The target is DNA polymerase III subunit gamma/tau from Flavobacteriales, a component of the bacterial replication machinery; the sequence used may represent a single domain. The binding site is almost entirely helical and mixes hydrophobic side chains with charged and polar ones.

Target sequence: MPSNHFTETDLRTEWQKFLTELKKRDIIIYSAISSFILQKKDENTIEITYPSDSAKSEFEKVRADFFNHFMHKVSHFNIAVEYKNDVTLKKEIMTKRKIFDKFAEINPVLKELDEIFKFDLS

The binder is a 117-residue nanobody (VHH), numbered sequentially along the chain and not by an antibody convention.

Starting design: QVQLVESGGGLVQSGDSLRLSCTASGRLYLPYTMGWYRQAPGKRRELVADITDDGNTNYADSVKGRFTISRDNTKDTVYLQMNSLKPEDTAVYYCNADNRSFSLDYWGKGTQVTVSS

The site comprises two stretches of the target, K17 to I29 and K61 to K73. In the starting design, binder CDR1 covers much of the first and reaches into the second through Y29, while F102 of CDR3 lies between the two. Binder D53 and D76 form salt bridges with target R25. All structures and outcomes described here are computational predictions, evaluated at the interface, and none is a measurement. Each variant is built on the incumbent, the best design up to that point, and compared with it.

L30H+D53T reduces predicted binding. In the incumbent, L30 of CDR1 rests against target F18, E21 and L22 and makes a backbone hydrogen bond to R25, while D53 of CDR2 pairs with the charge of R25. The variant cannot be placed reliably on the target. Histidine brings a polar ring to a largely hydrophobic patch and threonine cannot form a salt bridge, so either substitution could be responsible.

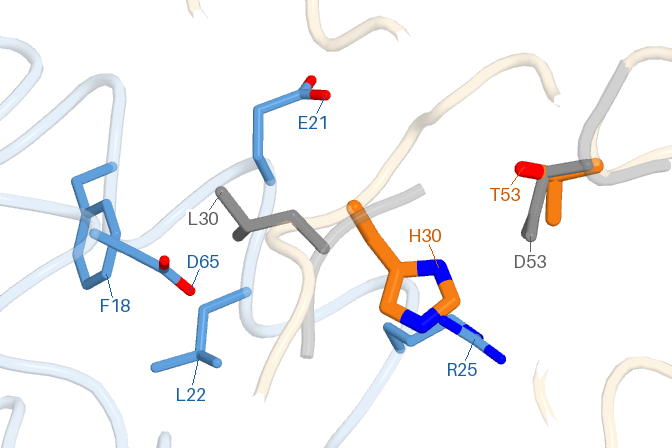
L30H+D53T overlaid on the earlier pose near target F18, E21, L22, R25 and D65, with old side chains gray, new ones orange and target residues blue. These views use one predicted model apiece and draw its polar contacts as dashes; the text goes by what most predictions agree on, which may be fewer bonds.

The variant Y32N+Y106W underperforms in silico. Binder Y32 (CDR1) and Y106 (CDR3) each only graze target D65, yet the model finds no dependable binding mode once the first is shortened and the second enlarged. Such marginal contacts do not explain the result, and the two effects cannot be separated.

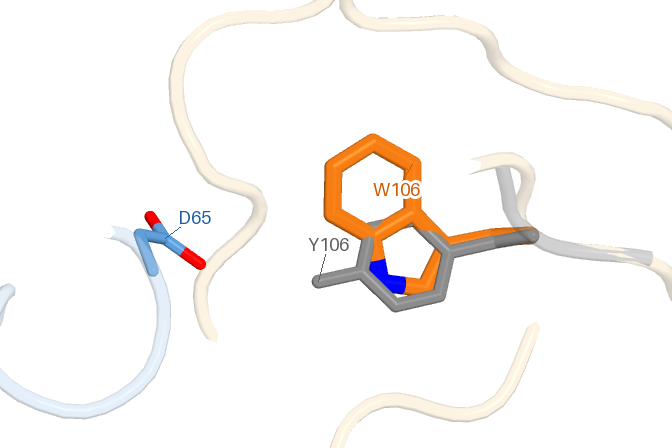
Y106W beside target D65, superimposed on the earlier pose.

With P31G, predicted binding is reduced. Binder P31 in CDR1 lies against target E21, and the glycine variant has no well-defined position on the target. Glycine removes the contacting ring and frees a backbone that proline restrains, which may loosen the loop carrying Y29 and L30.

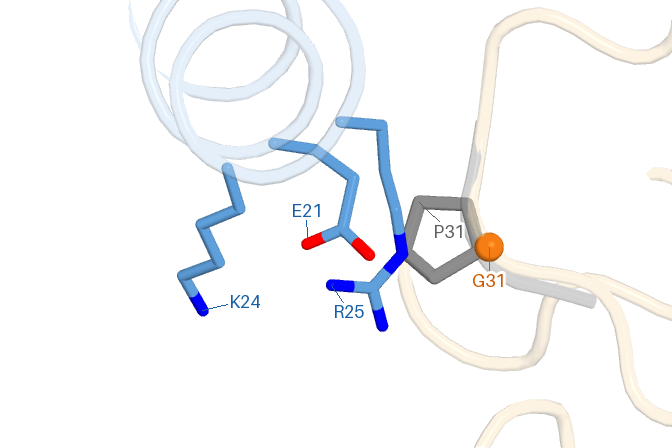
P31G with target E21, K24 and R25.

Y29R also underperforms the incumbent in silico. The ring of binder Y29 sits against target I29, K61 and V62, a surface to which even the lysine can contribute nonpolar carbons. With arginine, the placement of the binder becomes uncertain. A flexible, charged side chain is probably a poor substitute for the ring, particularly next to K61.

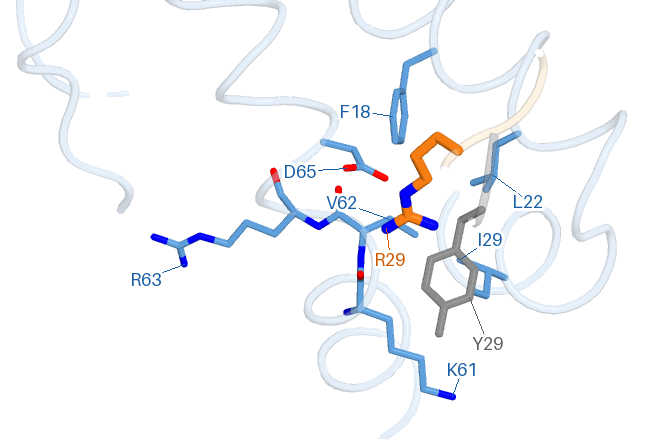
Y29R laid onto the earlier pose, near target residues including I29, K61 and V62.

Predicted binding is reduced by Y32R. Arginine might in principle turn the glancing contact of Y32 with target D65 into a salt bridge, but no reliable complex emerges. Both variants that replace Y32 fare poorly, so its ring may help organize the binder's own loops, although the interface contacts cannot establish this.

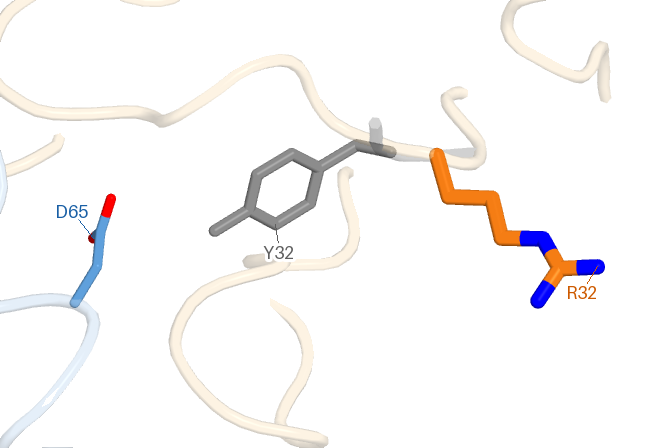
Y32R and target D65, shown on the earlier pose.

L104N improves predicted binding and becomes the incumbent. In CDR3, L104 only brushes target D65 and H69, whereas N104 forms a hydrogen bond to the backbone of D65. A short amide appears better suited to this polar part of the site than a hydrophobic side chain that finds little to cover.

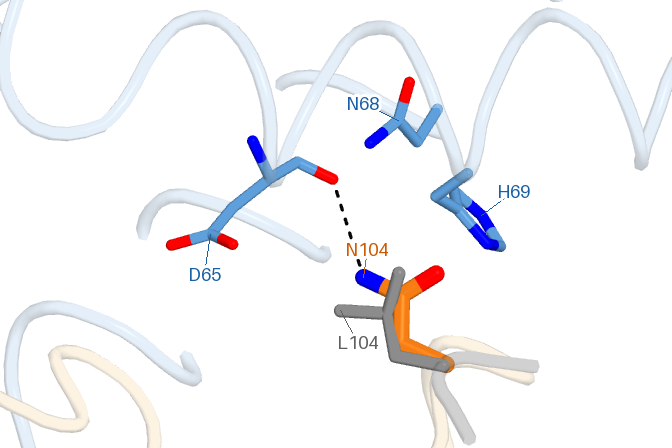
L104N with target D65, N68 and H69.

The combination L30M+Y106D greatly underperforms in silico, and its binding mode is unresolved. Methionine keeps binder position 30 hydrophobic but changes the shape presented to target F18, E21 and L22. Aspartate at 106 replaces a light contact with target D65 by a potentially repulsive charge. Either or both could account for the loss.

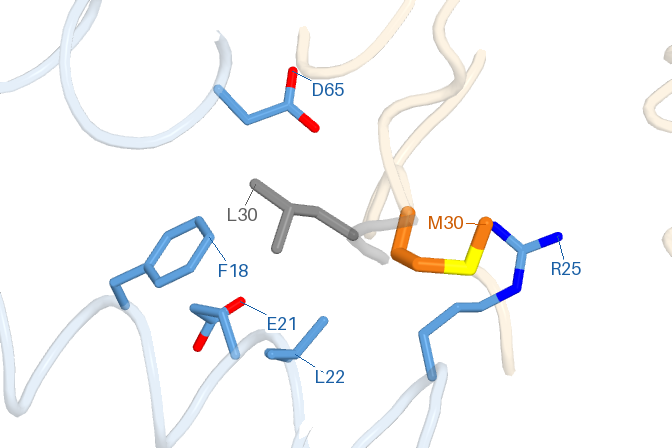
L30M overlaid on the earlier pose, with target F18, E21, L22, R25 and D65.

F102H sharply reduces predicted binding. Binder F102 nestles among target K17, F18, E21 and H69, and with histidine the model no longer settles on a trustworthy complex. The smaller, more polar ring is probably ill suited to a pocket formed by F18 and the hydrocarbon portions of its neighbors.

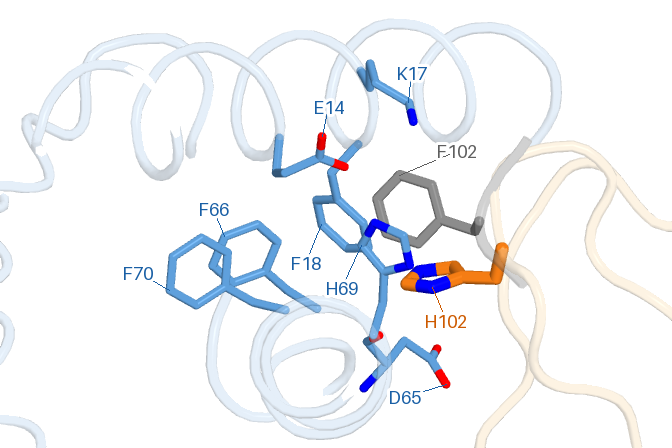
F102H on the earlier pose, among target residues including K17, F18 and H69.

For F102Y, predicted binding is likewise much reduced. The only addition is a hydroxyl, yet the fit against target K17, F18, E21 and H69 gives way to an uncertain placement. Together with the histidine result, this suggests that the pocket tolerates polar groups poorly, and it may also lack room for a longer side chain.

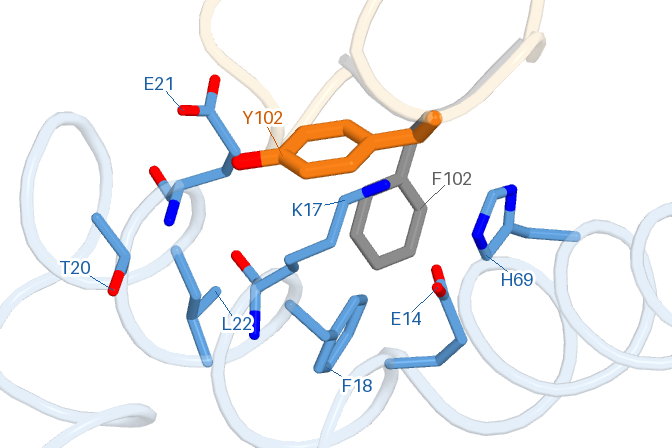
F102Y superimposed on the earlier pose, with target residues including K17, F18, E21 and H69.

N56S+F102L outperforms the incumbent in silico by a wide margin, and both substitutions are carried forward. Position 56 in CDR2 makes no persistent target contact as either residue. L102 meets the same target residues as F102, namely K17, F18, E21 and H69, but the surrounding interface changes. Binder L30 now reaches target D65, N99 lies against E21, and S101 hydrogen bonds to E21, while a backbone hydrogen bond between binder N73 and target R25 is lost. Leucine is smaller but still nonpolar and may let CDR3 seat more closely, though this variant does not isolate it from N56S.

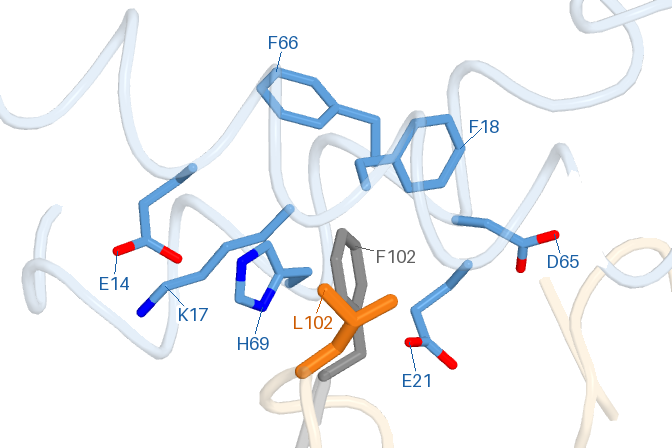
F102L among target residues including K17, F18, E21 and H69.

The double reversion L102F+N104L strongly reduces predicted binding. F102 occupies the same pocket and makes a backbone hydrogen bond to target H69, and binder N73 regains its bond to R25. However, position 104 gives up its hydrogen bond to the D65 backbone and its contact with H69, retaining only a faint touch on D65. The recently gained contacts of binder L30, N99 and S101 also disappear. Because S56 is still present, it is evidently insufficient to sustain them, which points to the CDR3 pair without dividing the effect between them.

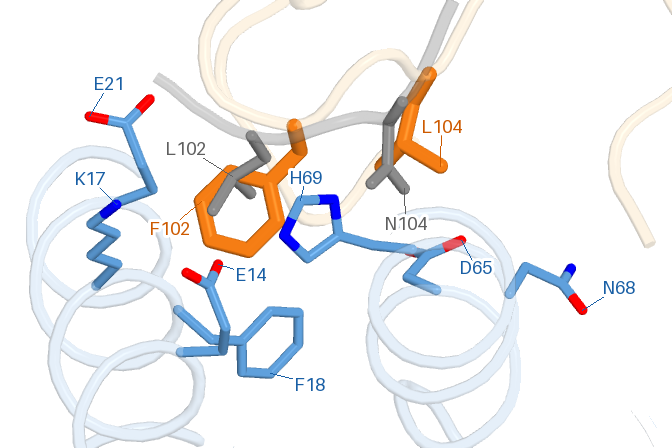
L102F+N104L with target residues including F18, E21, D65, N68 and H69.

Y29P falls far short of the incumbent in silico. The ring that covers target I29, K61 and V62 is gone, and the binder cannot be positioned with any assurance. Proline has little reach and may also distort CDR1. As with arginine, the result is consistent with a need for a broad, largely nonpolar side chain here.

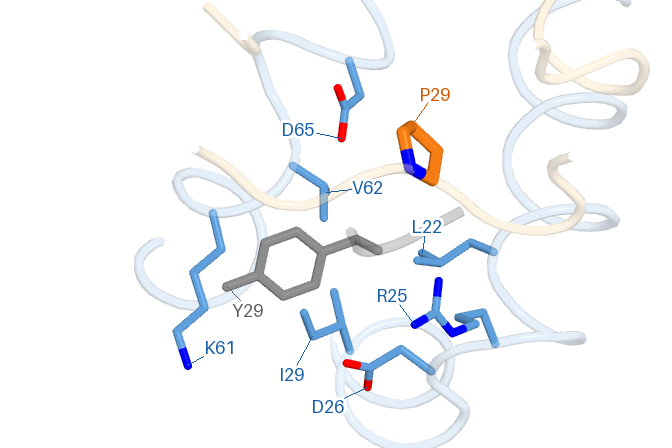
Y29P laid onto the earlier pose, near target residues including I29, K61 and V62.

A large reduction in predicted binding follows L30E+S101D. In the incumbent, binder L30 contacts target F18, E21, L22 and D65, and S101 in CDR3 hydrogen bonds to E21. The variant yields no credible complex. Both substitutions introduce negative charge beside E21, and glutamate also removes a hydrophobic anchor, so repulsion and lost packing are both plausible causes.

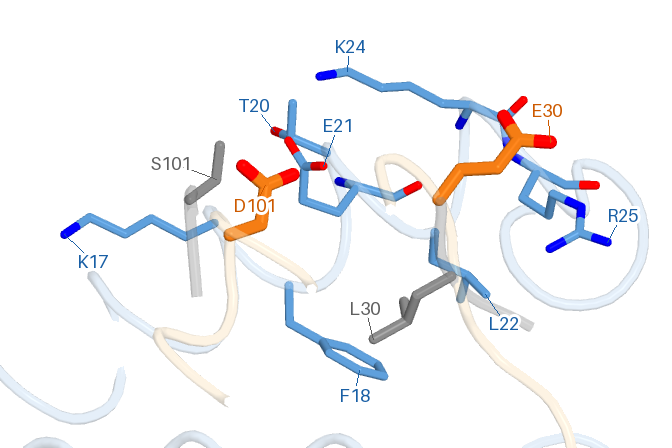
L30E+S101D on the earlier pose, with target residues including F18, E21, L22 and R25.

R100E markedly underperforms in silico. Neither arginine nor glutamate at this CDR3 position makes a lasting target contact. Elsewhere, binder S103 loses its backbone hydrogen bond and packing with target H69, and L30 loses contact with D65. The effect therefore appears indirect, perhaps arising from a change in loop conformation or local electrostatics.

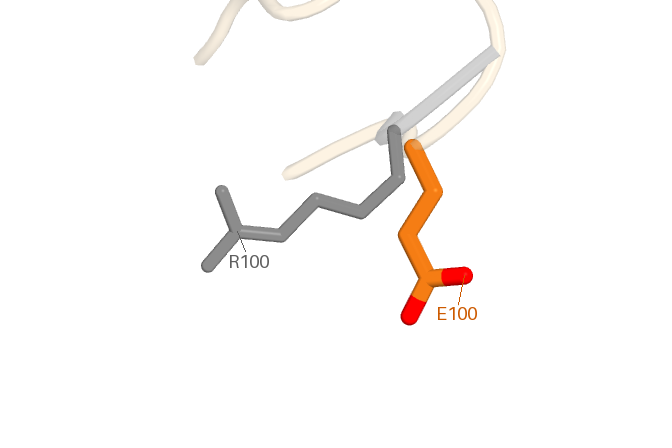
R100E, with the old binder laid onto the new pose and no target residue close enough to be drawn.

Predicted binding is greatly reduced with L30S. Serine is too small and polar to reproduce the packing of leucine against target F18, E21, L22 and D65, and the binder's placement becomes unreliable. The backbone hydrogen bond to R25 should remain chemically possible, so this single substitution suggests that the side chain itself matters, in keeping with the paired variants at this position.

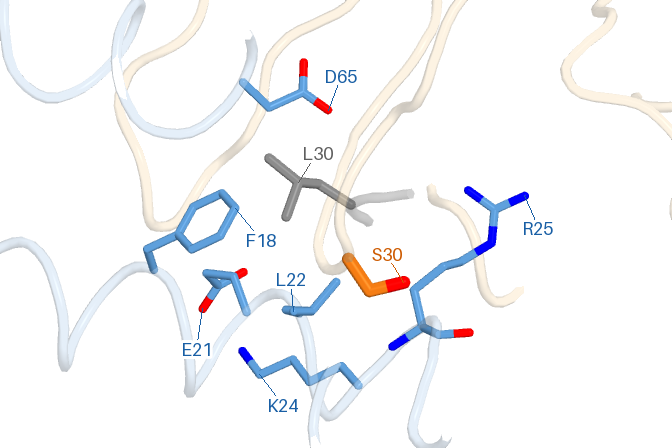
L30S overlaid on the earlier pose, with target residues including F18, E21, L22 and D65.

D98R improves predicted binding and is retained. Position 98 in CDR3 has no consistent target contact before or after the substitution, but binder S103 gains a hydrogen bond to target H69. The charge reversal may adjust how the loop is presented, although the contacts do not reveal a mechanism.

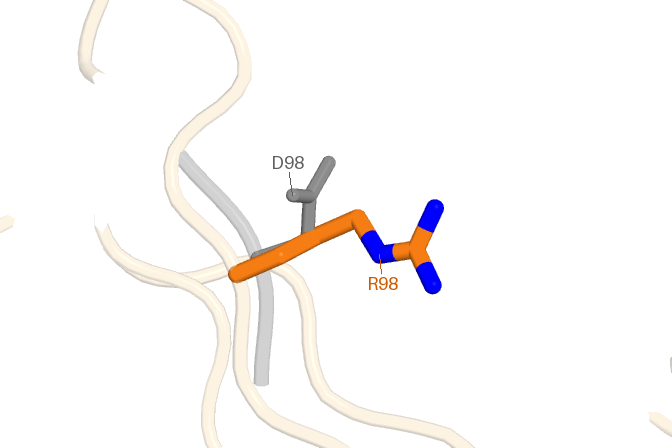
D98R, with no target residue near enough to be drawn.

The best design overall carries N56S+D98R+F102L+L104N. It far outperforms the starting design in silico, and its interface is predicted with confidence.

Final design: QVQLVESGGGLVQSGDSLRLSCTASGRLYLPYTMGWYRQAPGKRRELVADITDDGSTNYADSVKGRFTISRDNTKDTVYLQMNSLKPEDTAVYYCNARNRSLSNDYWGKGTQVTVSS

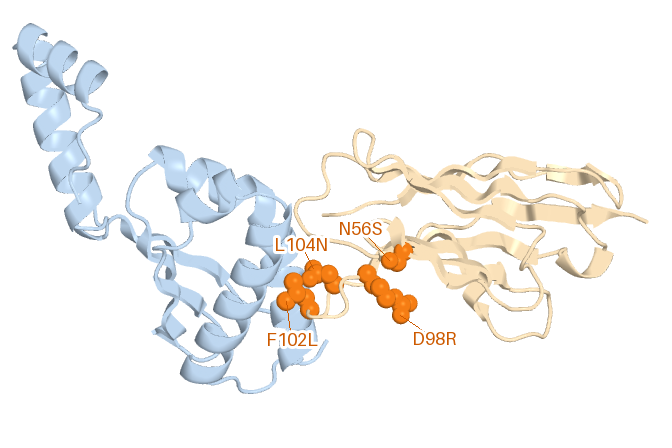
The final complex, with the target pale blue, the binder pale orange and side chains that differ from the start shown as orange spheres.

For this target, the predictions favor hydrophobic anchors surrounded by short polar side chains. The anchors are binder Y29 against target I29, K61 and V62, L30 against F18, E21 and L22, and a nonpolar residue at 102 among K17, F18, E21 and H69, where the best design has leucine. P31 and Y32 are worth preserving, possibly for loop shape. Around the anchors, binder N99 hydrogen bonds to target E21, S103 to H69, N104 to N68 and the D65 backbone, and Y106 to D65. The acidic binder residues D53 and D76 pair with target R25, although neither is tested alone.

The predictions disfavor arginine or proline at binder position 29, a small polar residue at 30, glycine at 31, and histidine or tyrosine at 102. Added negative charge beside target E21 or D65 is also suspect, but that evidence comes only from paired substitutions. Arginine is preferred to an acidic residue at 98 and 100 despite making no steady target contact, a preference that does not extend to 29 or 32 and so offers no general case for adding positive charge.